The binder covers a surface of probable prefoldin subunit 6, from Protostomia, where β-strands lie beside helices. The strands offer backbone hydrogen bonds and hydrophobic side chains, while the helices mix nonpolar residues with polar and charged ones.

Target sequence: MKQSNSDRRRGSLPPPSEKYHKALTQRQQLDGQLNENTAVKQELDLLKSGGEVYKLIGPVLVKQDLEEAKQNVTKRMDYIRSELKRTDDLLSGLDKKQDAHRESISKLQQQYQQAQVKASMKT

Starting nanobody (VHH) sequence: EVQLLESGGGEVQPGGSLRLSCAASGFTFSSSWMSWYRQAPGKQREWVSTINTGGNTYYAESVKGRFTISRDNAKNTLYLQMSSLRAEDTAVYYCAKMIALGGGILIAASSWGQGTLVTVKP

A model of the two together, with the target as the first chain:
């Protein structure tokens, strides 16, 4: 008795779509955050020297040094760019796993077809 | 061009009330956080109150319970209702257009009015 290898692949492989979808959602969120921080930086750069900047901490506004605020936004943008790179690397890795999986299925389908040809030759 | 014009200042006795107004133009008023600031002679400008686009309000401790900030988006007007006024409230009061980013975590004053003088007599 021969059991087809393609049955195991066809029925048992987990879909990677949830991990891929979560990574795409994270990428979209990070891209939006980068765009927001870029706009903040542009607005801060338009403020005159000694401009009034505040951070909302609980129920109060706390005055911030303008140049320090610019530096903090730039640091946040750099962090977001690093996270975008990590997310893009994750997406690329998941794409490669998908391609390898399709290649494995193609090979198994070819092996199954060859086994059927051999079985028909026996008689 | 952003324009902010304060009015309603004047002289008042201790315990009295005043209502300040700020007429705004040159930007989408309903999409901006708005604030009142004040500056007493010889002192640094200090934050008084802020109202966001959703109507949430924030107050400095020194004015909490005595001042009420409000806005009328149909009239492009910001208000400050001041009650129980004290000598320490004497200052020039400024209207400011705010830039609120990161969900309001960072706030910057981008434009200022010319101010309106409030004097609380002894």
């Amino acid at each position: 008795m021969k059991q087809s290898n393609s049955d195991r692949r066809r029925g048992s492989l987990p879909p990677p779509s949830e991990k891929y979808h979560k990574a795409l959602t994270q990428r979209q969120q990070l891209d939006g955050q980068l765009n927001e921080n870029t706009a903040v930086k542009q607005e801060l750069d338009l403020l005159k020297s000694g401009g009034e900047v505040y951070k909302l901490i609980g129920p109060v506004l706390v005055k911030q040094d303008l140049e320090e605020a610019k530096q903090n936004v730039t640091k946040r943008m750099d962090y977001i760019r690093s996270e975008l790179k990590r997310t893009d690397d994750l997406l690329s890795g998941l794409d490669k796993k998908q391609d390898a999986h399709r290649e494995s299925i193609s090979k198994l389908q070819q092996q199954y077809q060859q086994a059927q040809v051999k079985a028909s030759m026996k008689t | 061009e952003v324009q902010l014009l304060e009015s309603g200042g004047g002289e008042v006795q201790p315990g009295g009330s005043l209502r300040l107004s700020c007429a705004a133009s040159g930007f989408t008023f309903s999409s901006s956080w708005m604030s009142w600031y004040r500056q007493a002679p010889g002192k640094q400008r200090e934050w008084v109150s802020t109202i966001n686009t959703g109507g949430n309000t924030y107050y400095a401790e020194s004015v909490k319970g005595r001042f009420t900030i409000s806005r009328d988006n149909a009239k492009n007007t910001l208000y400050l209702q001041m009650s129980s006024l004290r000598a320490e409230d004497t200052a020039v009061y400024y209207c400011a257009k705010m830039i609120a980013l990161g969900g309001g975590i960072l706030i910057a004053a981008s434009s200022w009015g010319q101010g309106t003088l409030v004097t609380v007599k002894p």

All structures and binding effects described here are computed, not measured. Residues are numbered sequentially along each chain, not by an antibody scheme.

At the start, the binder's CDR3 loop runs along a target strand, with the backbones of its Ile105, Ile107 and Ala109 bonded to target Leu56, Tyr54 and Glu52, respectively. Every edit is made to the parent, meaning the best binder so far.

Problem: Binder Tyr58 in CDR2 rests on target Leu56 and Pro59, and binder Leu101 in CDR3 on target Val40. What follows from editing Tyr58 to Ile and Leu101 to Lys?

Solution: Predicted affinity falls, and the parent stays. The design cannot be placed reliably on the target. Losing an aromatic ring or putting a charge against a valine could each weaken packing, but the two effects cannot be separated.

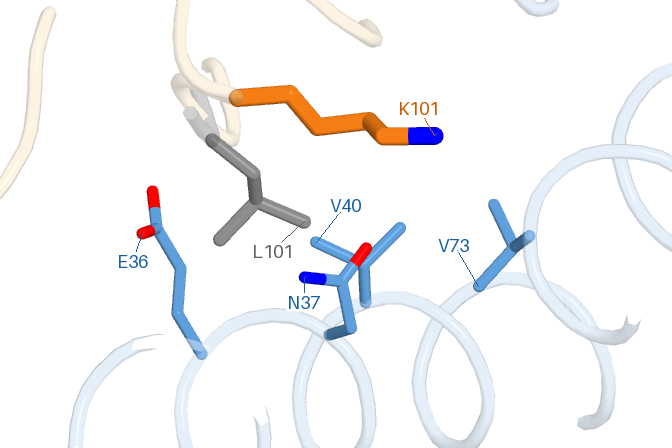
Leu101 to Lys, with the old side chain in gray, the new one in orange, and target Glu36, Asn37, Val40 and Val73 in blue. These views use one predicted model apiece and draw its polar contacts as dashes; some don't hold up in repeat predictions, and the text doesn't count them.

Problem: Binder Leu106 in CDR3 lies against target Val53. How does Leu106 to Asn fare together with Tyr58 to Asp, beside target Leu56 and Pro59?

Solution: The pair is predicted to be harmful and is dropped. No dependable binding geometry emerges. Both edits put small polar groups against nonpolar surface, where shedding water is probably costly.

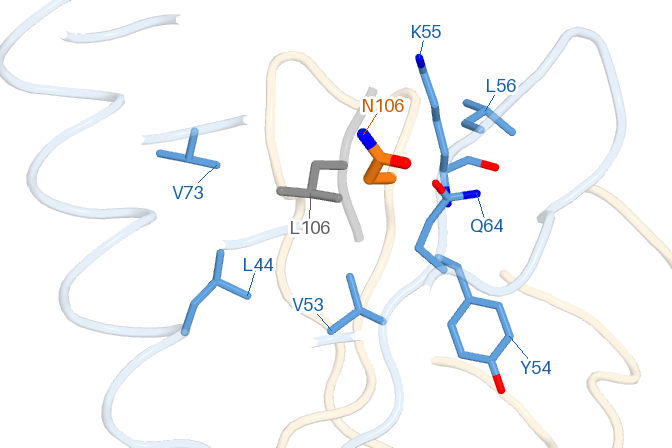
Leu106 to Asn, overlaid on the parent's pose, near target Val53, Tyr54 and Lys55.

Problem: In CDR3, Gly103 has no lasting contact, and Ala109 bonds to the backbone of target Glu52. What do Gly103 to Leu and Ala109 to Val do?

Solution: Predicted affinity is about unchanged, so neither is kept. Leu103 only grazes target Glu36. Val109 retains the backbone bond, which does not directly involve its side chain.

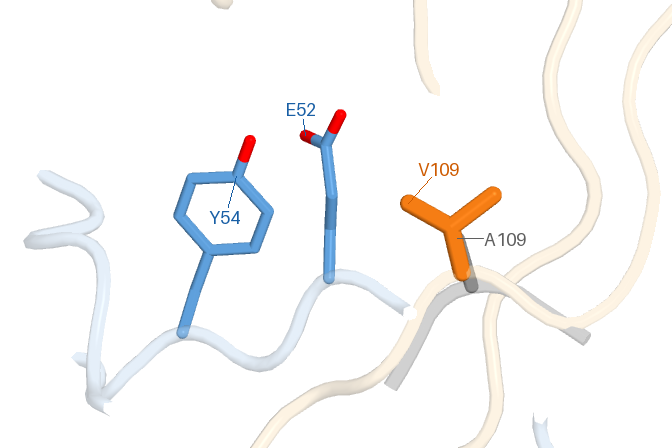
Ala109 to Val beside target Glu52 and Tyr54.

Problem: Ser31 in CDR1 has no regular partner on the target. Does Ser31 to Arg matter?

Solution: The edit is predicted to be harmless, but offers no gain and is left behind. Despite its longer reach, arginine finds no partner either.

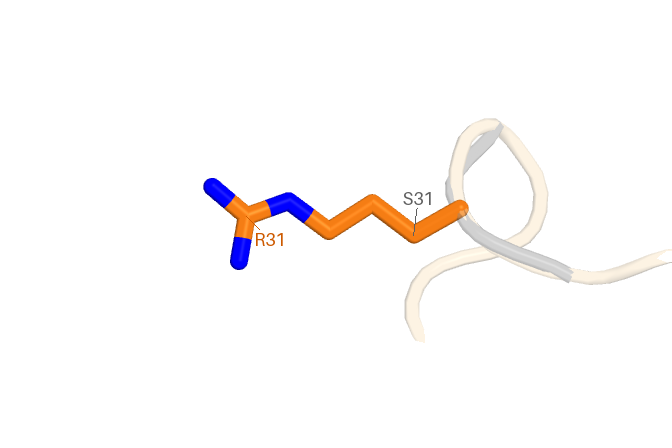
Ser31 to Arg, with the parent overlaid on the new pose and no target residue close enough to draw.

Problem: In CDR3, Ala100 makes no stable contact and Ser110 brushes target Leu47. What comes of Ala100 to Pro with Ser110 to Asp?

Solution: The design is level with the parent by the score and does not replace it. Neither new residue engages the target, and binder Ile105 loses its backbone bond to target Leu56. The contacts do not explain why that loss is tolerated.

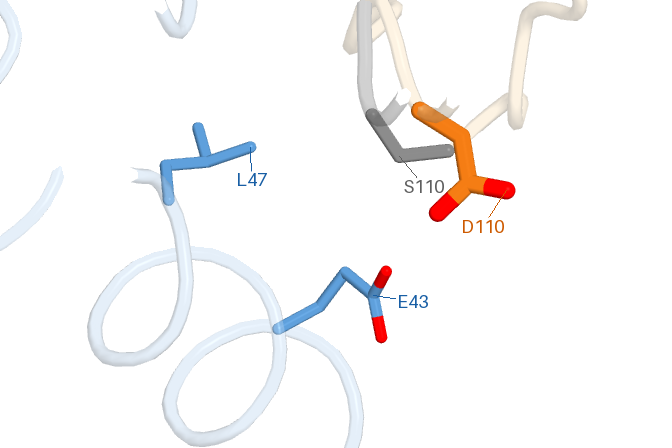
Ser110 to Asp near target Glu43 and Leu47.

Problem: Binder Thr50 in CDR2 sits against target Leu61, and binder Ile105 pairs with the backbone of target Leu56. What is the effect of Thr50 to Tyr and Ile105 to Glu?

Solution: Predicted affinity holds steady, and the parent remains. The binder shifts, with Tyr50 touching target Leu61 and hydrogen bonding to the backbone of target Pro59. Glu105 makes only glancing contacts, and binder Tyr58 leaves target Leu56. Gains and losses may cancel.

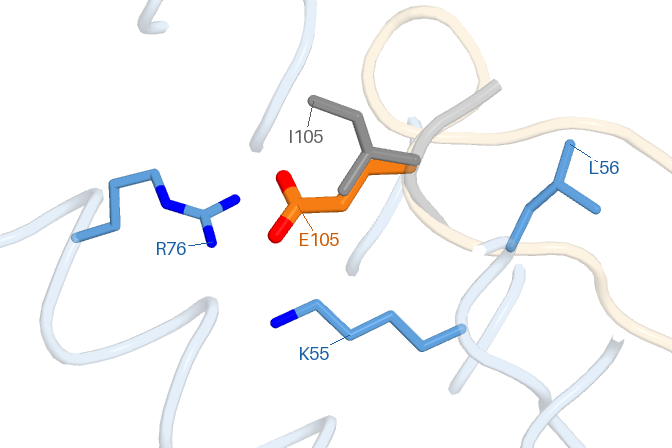
Ile105 to Glu with target Lys55, Leu56 and Arg76.

Problem: Neither Ser32 in CDR1 nor Gly54 in CDR2 consistently touches the target. What happens with Ser32 to Thr and Gly54 to Asn?

Solution: The edits are predicted to be neutral and are not carried forward. Both positions stay out of contact. Binder Leu106 loses its packing against target Val53, at no evident cost.

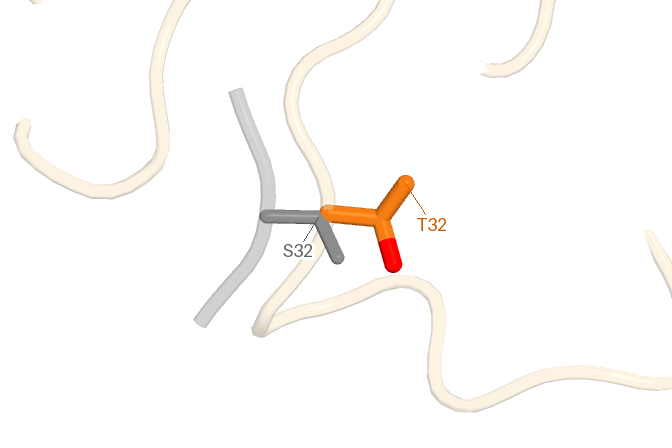
Ser32 to Thr, with no target residue near enough to show.

Problem: Ile99 in CDR3 leans on target Glu43. How does Ile99 to Tyr compare?

Solution: It is about equal by the score, so the parent stands. The tyrosine makes no persistent contact, suggesting that the isoleucine's contact contributes little.

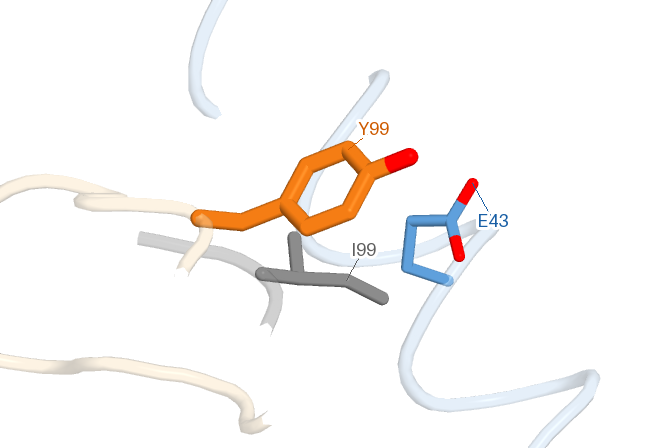
Ile99 to Tyr with target Glu43.

Problem: Binder Ile105 holds target Leu56 backbone to backbone. What does the shortening edit Ile105 to Val do?

Solution: It is expected to leave affinity much the same and is not adopted. Valine keeps the bond, plausibly because both β-branched residues suit an extended strand.

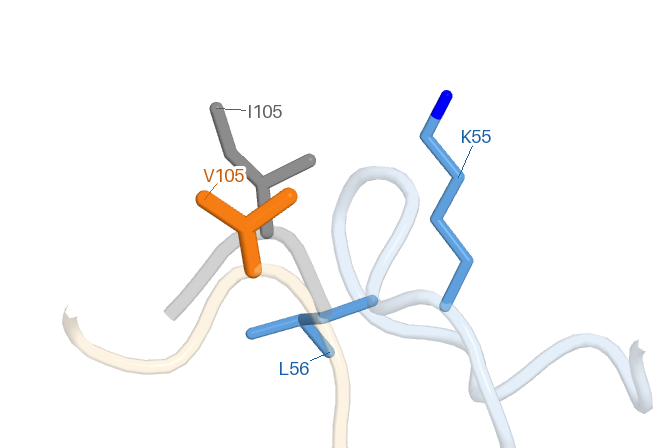
Ile105 to Val beside target Lys55 and Leu56.

Problem: Binder Ser31 lacks a steady contact, while Met98 in CDR3 lightly touches target Tyr54. What results from Ser31 to Ala and Met98 to Asp?

Solution: The pair is expected to reduce affinity and is discarded. Its placement on the target is uncertain. Since position 31 tolerates arginine, Asp98 is the likelier cause, perhaps because it puts a charge where the loop needs nonpolar support.

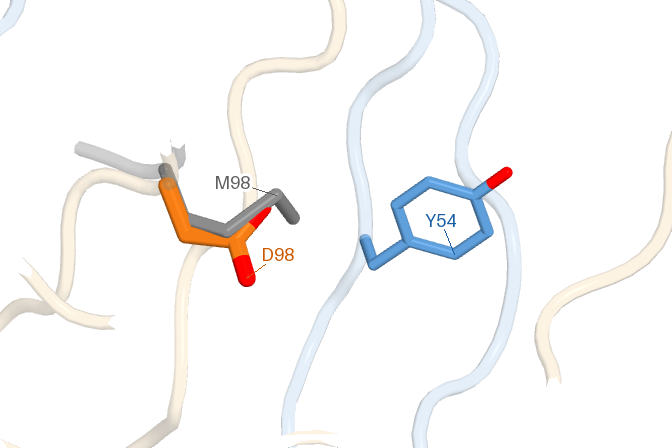
Met98 to Asp, overlaid on the parent's pose, near target Tyr54.

Problem: Binder Gly103 has no settled partner, and binder Ala108 nestles against target Leu47 and Val53. What do Gly103 to Leu and Ala108 to Gln bring?

Solution: Predicted affinity rises sharply, and this design becomes the parent. Leu103 lies against target Glu36, Asn37 and Val40, and its backbone bonds to target Lys55. The strand pairing slips by one residue: binder Gly104, Leu106 and Gln108 now bond to the backbones of target Leu56, Tyr54 and Glu52. Binder Ile107 takes over the contact with target Leu47.

Leu103 gives no gain when paired with Val109, so context appears to matter. Glutamine may be too large for the alanine's niche, favoring a new register that lets Leu103 settle on the helix. Neither edit can be credited alone.

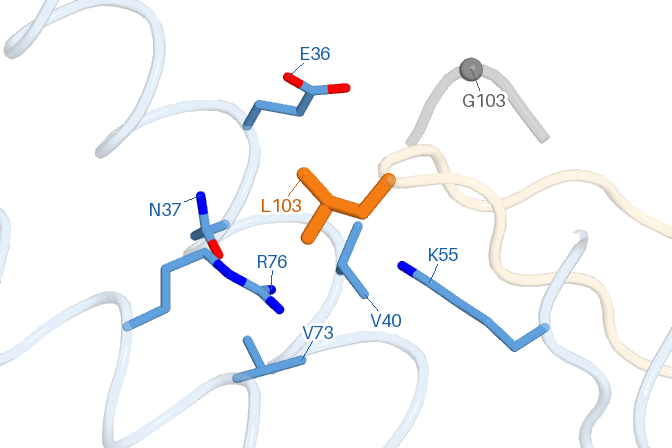
Gly103 to Leu, with the earlier binder overlaid on the new pose, near target Glu36, Asn37, Val40 and Lys55.

Problem: Tyr59 in CDR2 skims target Pro59 and Val60, and binder Ile99 now has no firm contact. What about Tyr59 to Asp with Ile99 to Thr?

Solution: The pair is predicted to be helpful, and both edits enter the parent. Asp59 only brushes target Pro59, and Thr99 makes no lasting contact, so the contacts do not account for the gain.

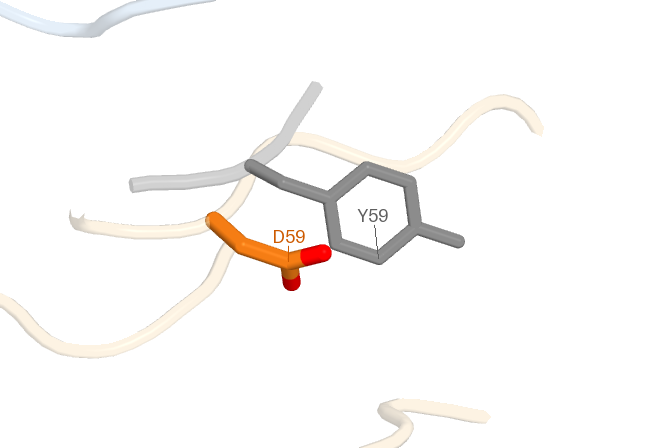
Tyr59 to Asp, with no target residue close enough to appear.

Problem: Binder Thr50 meets target Leu61, while binder Ile105 lightly touches target Val40, Leu44, Val53 and their neighbors. How do Thr50 to Phe and Ile105 to Trp fare?

Solution: The design is far inferior by the score and is set aside. It has no trustworthy pose. Tryptophan may overfill the space between helix and strand, although Phe50 could also contribute.

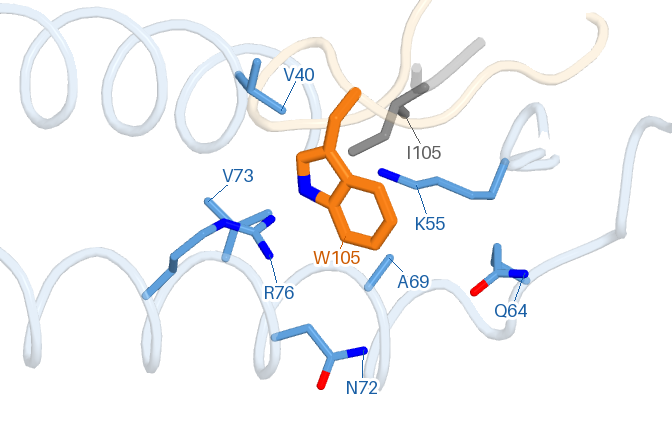
Ile105 to Trp, overlaid on the parent's pose, among target Val40, Lys55, Val73 and Arg76.

Problem: Binder Tyr58 still covers target Leu56 and Pro59. What does Tyr58 to Met do by itself?

Solution: Predicted affinity falls steeply, so tyrosine stays. The complex is no longer modelled with confidence. Methionine is nonpolar but flexible, which suggests that this patch prefers a broad, rigid ring, a common partner for proline.

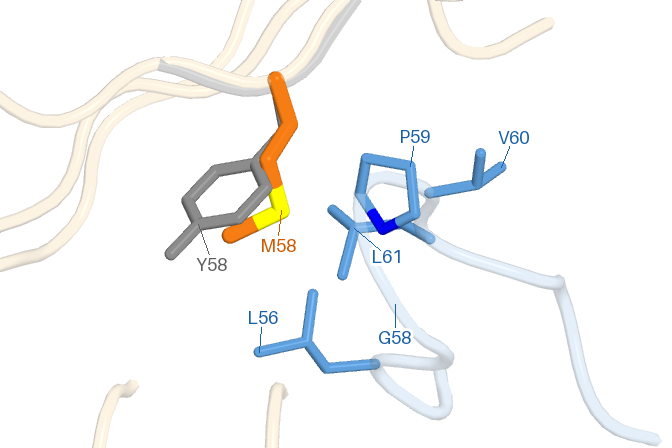
Tyr58 to Met, overlaid on the parent's pose, beside target Leu56, Pro59 and Leu61.

Problem: Binder Ala109 now just grazes target Leu47. What follows from Ala109 to Arg?

Solution: The edit is expected to enhance affinity and joins the parent. Arginine forms a salt bridge with target Glu43. As this is the only edit, the gain belongs to it, probably through that pairing of opposite charges.

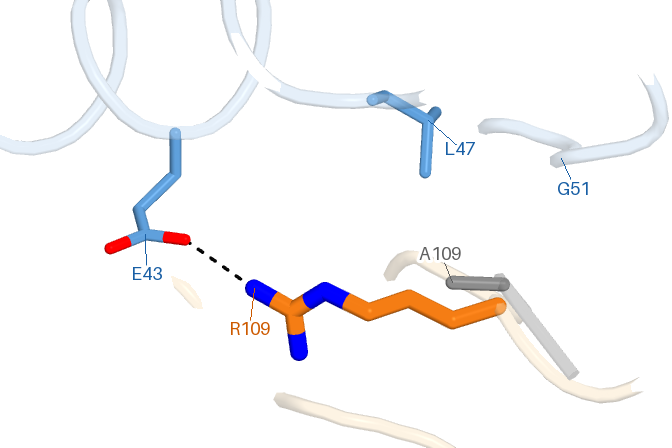
Ala109 to Arg with target Glu43, Leu47 and Gly51.

Problem: Binder Leu101 presses against target Val40, Glu43 and Leu44, and binder Gln108 bonds to the backbone of target Glu52. What is the effect of Leu101 to Lys and Gln108 to Tyr?

Solution: Together they are predicted to be very harmful, and the parent is retained. No reliable pose is found. Lysine may suit the nonpolar part of the helix poorly, or tyrosine may disturb the strand pairing.

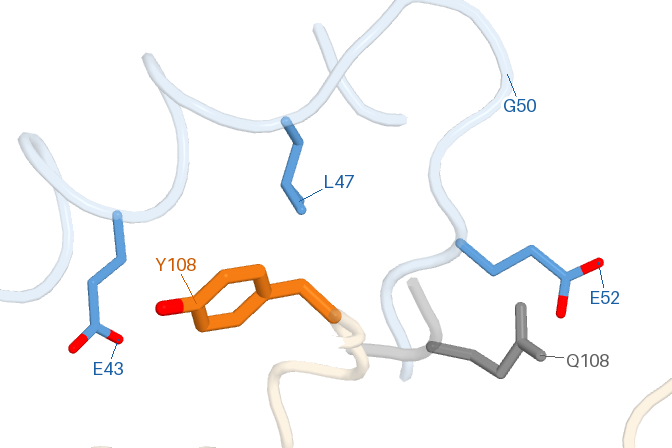
Gln108 to Tyr near target Glu43, Leu47 and Glu52.

Problem: Binder Gly104 pairs with the backbone of target Leu56. What happens when Gly104 to Trp accompanies Leu101 to Arg, over target Val40, Glu43 and Leu44?

Solution: Predicted affinity falls a long way, and both edits are rejected. Arg101 forms a salt bridge with target Glu43, and Trp104 lodges among target Val40, Val53, Lys55, Ala69 and Val73. However, the binder shifts, the strand pairing slips again, and binder Leu103 leaves target Glu36 and Asn37. The new contacts apparently do not repay that disruption.

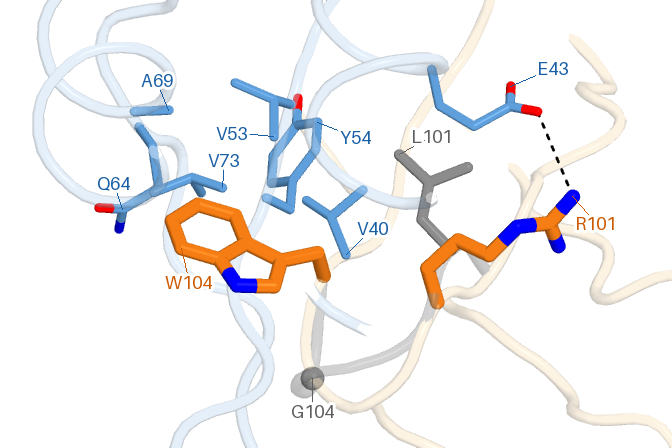
Gly104 to Trp and Leu101 to Arg with target Val40, Glu43, Val53 and Val73.

Problem: Binder Tyr58 rests on target Leu56 and Pro59, and binder Leu101 on target Val40, Glu43 and Leu44. What do Tyr58 to Pro and Leu101 to Glu produce?

Solution: The design is expected to reduce affinity greatly and is not kept. Pro58 touches the same residues as tyrosine, but Glu101 brings a negative charge close to target Glu43. Some contacts form elsewhere, while others vanish, including the hydrogen bond from binder Tyr37 to target Tyr54. Charge repulsion and loss of the aromatic ring may both contribute.

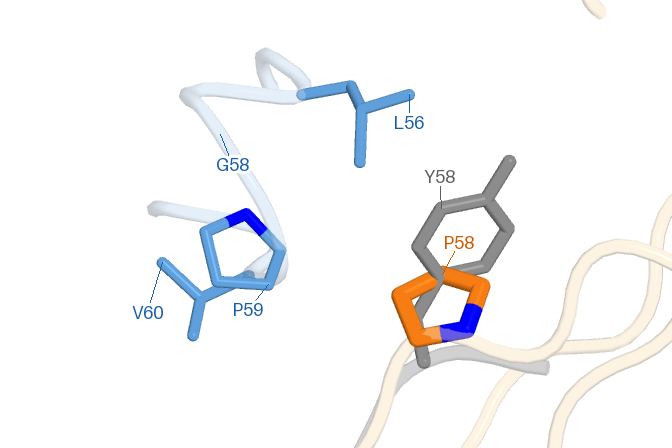
Tyr58 to Pro beside target Leu56, Gly58, Pro59 and Val60.

The best design carries Tyr59 to Asp, Ile99 to Thr, Gly103 to Leu, Ala108 to Gln and Ala109 to Arg. It is far superior to the start by the score, and its interface is modelled with confidence.

Final sequence: EVQLLESGGGEVQPGGSLRLSCAASGFTFSSSWMSWYRQAPGKQREWVSTINTGGNTYDAESVKGRFTISRDNAKNTLYLQMSSLRAEDTAVYYCAKMTALGLGILIQRSSWGQGTLVTVKP

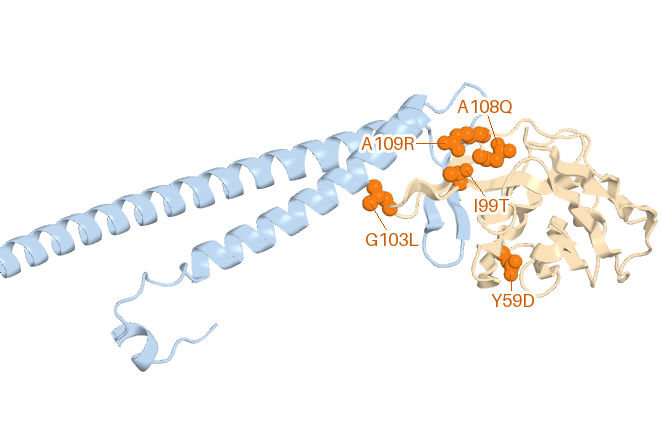
The final complex, with the target in pale blue, the binder in pale orange and the side chains that differ from the start as orange spheres.

Against this target, the predictions favor a CDR3 that pairs with the exposed strand, using the backbones of binder Gly104, Leu106 and Gln108. Nonpolar side chains flank that pairing: binder Leu101 and Leu103 cover the helix around target Val40, and binder Ile107 meets target Leu47 and Val53. A long, positive side chain at binder position 109 complements target Glu43.

Outside CDR3, the predictions favor tyrosine at binder position 58, against target Leu56 and Pro59. Binder Tyr37 joins binder Met98 on target Tyr54, while binder Trp47 and Thr50 cover target Leu61.

The clearest thing to avoid is replacing binder Tyr58. Designs with charges at binder positions 98 or 101, asparagine at 106, or large aromatics at 104, 105 or 108 are also disfavored, though that evidence comes only from paired edits.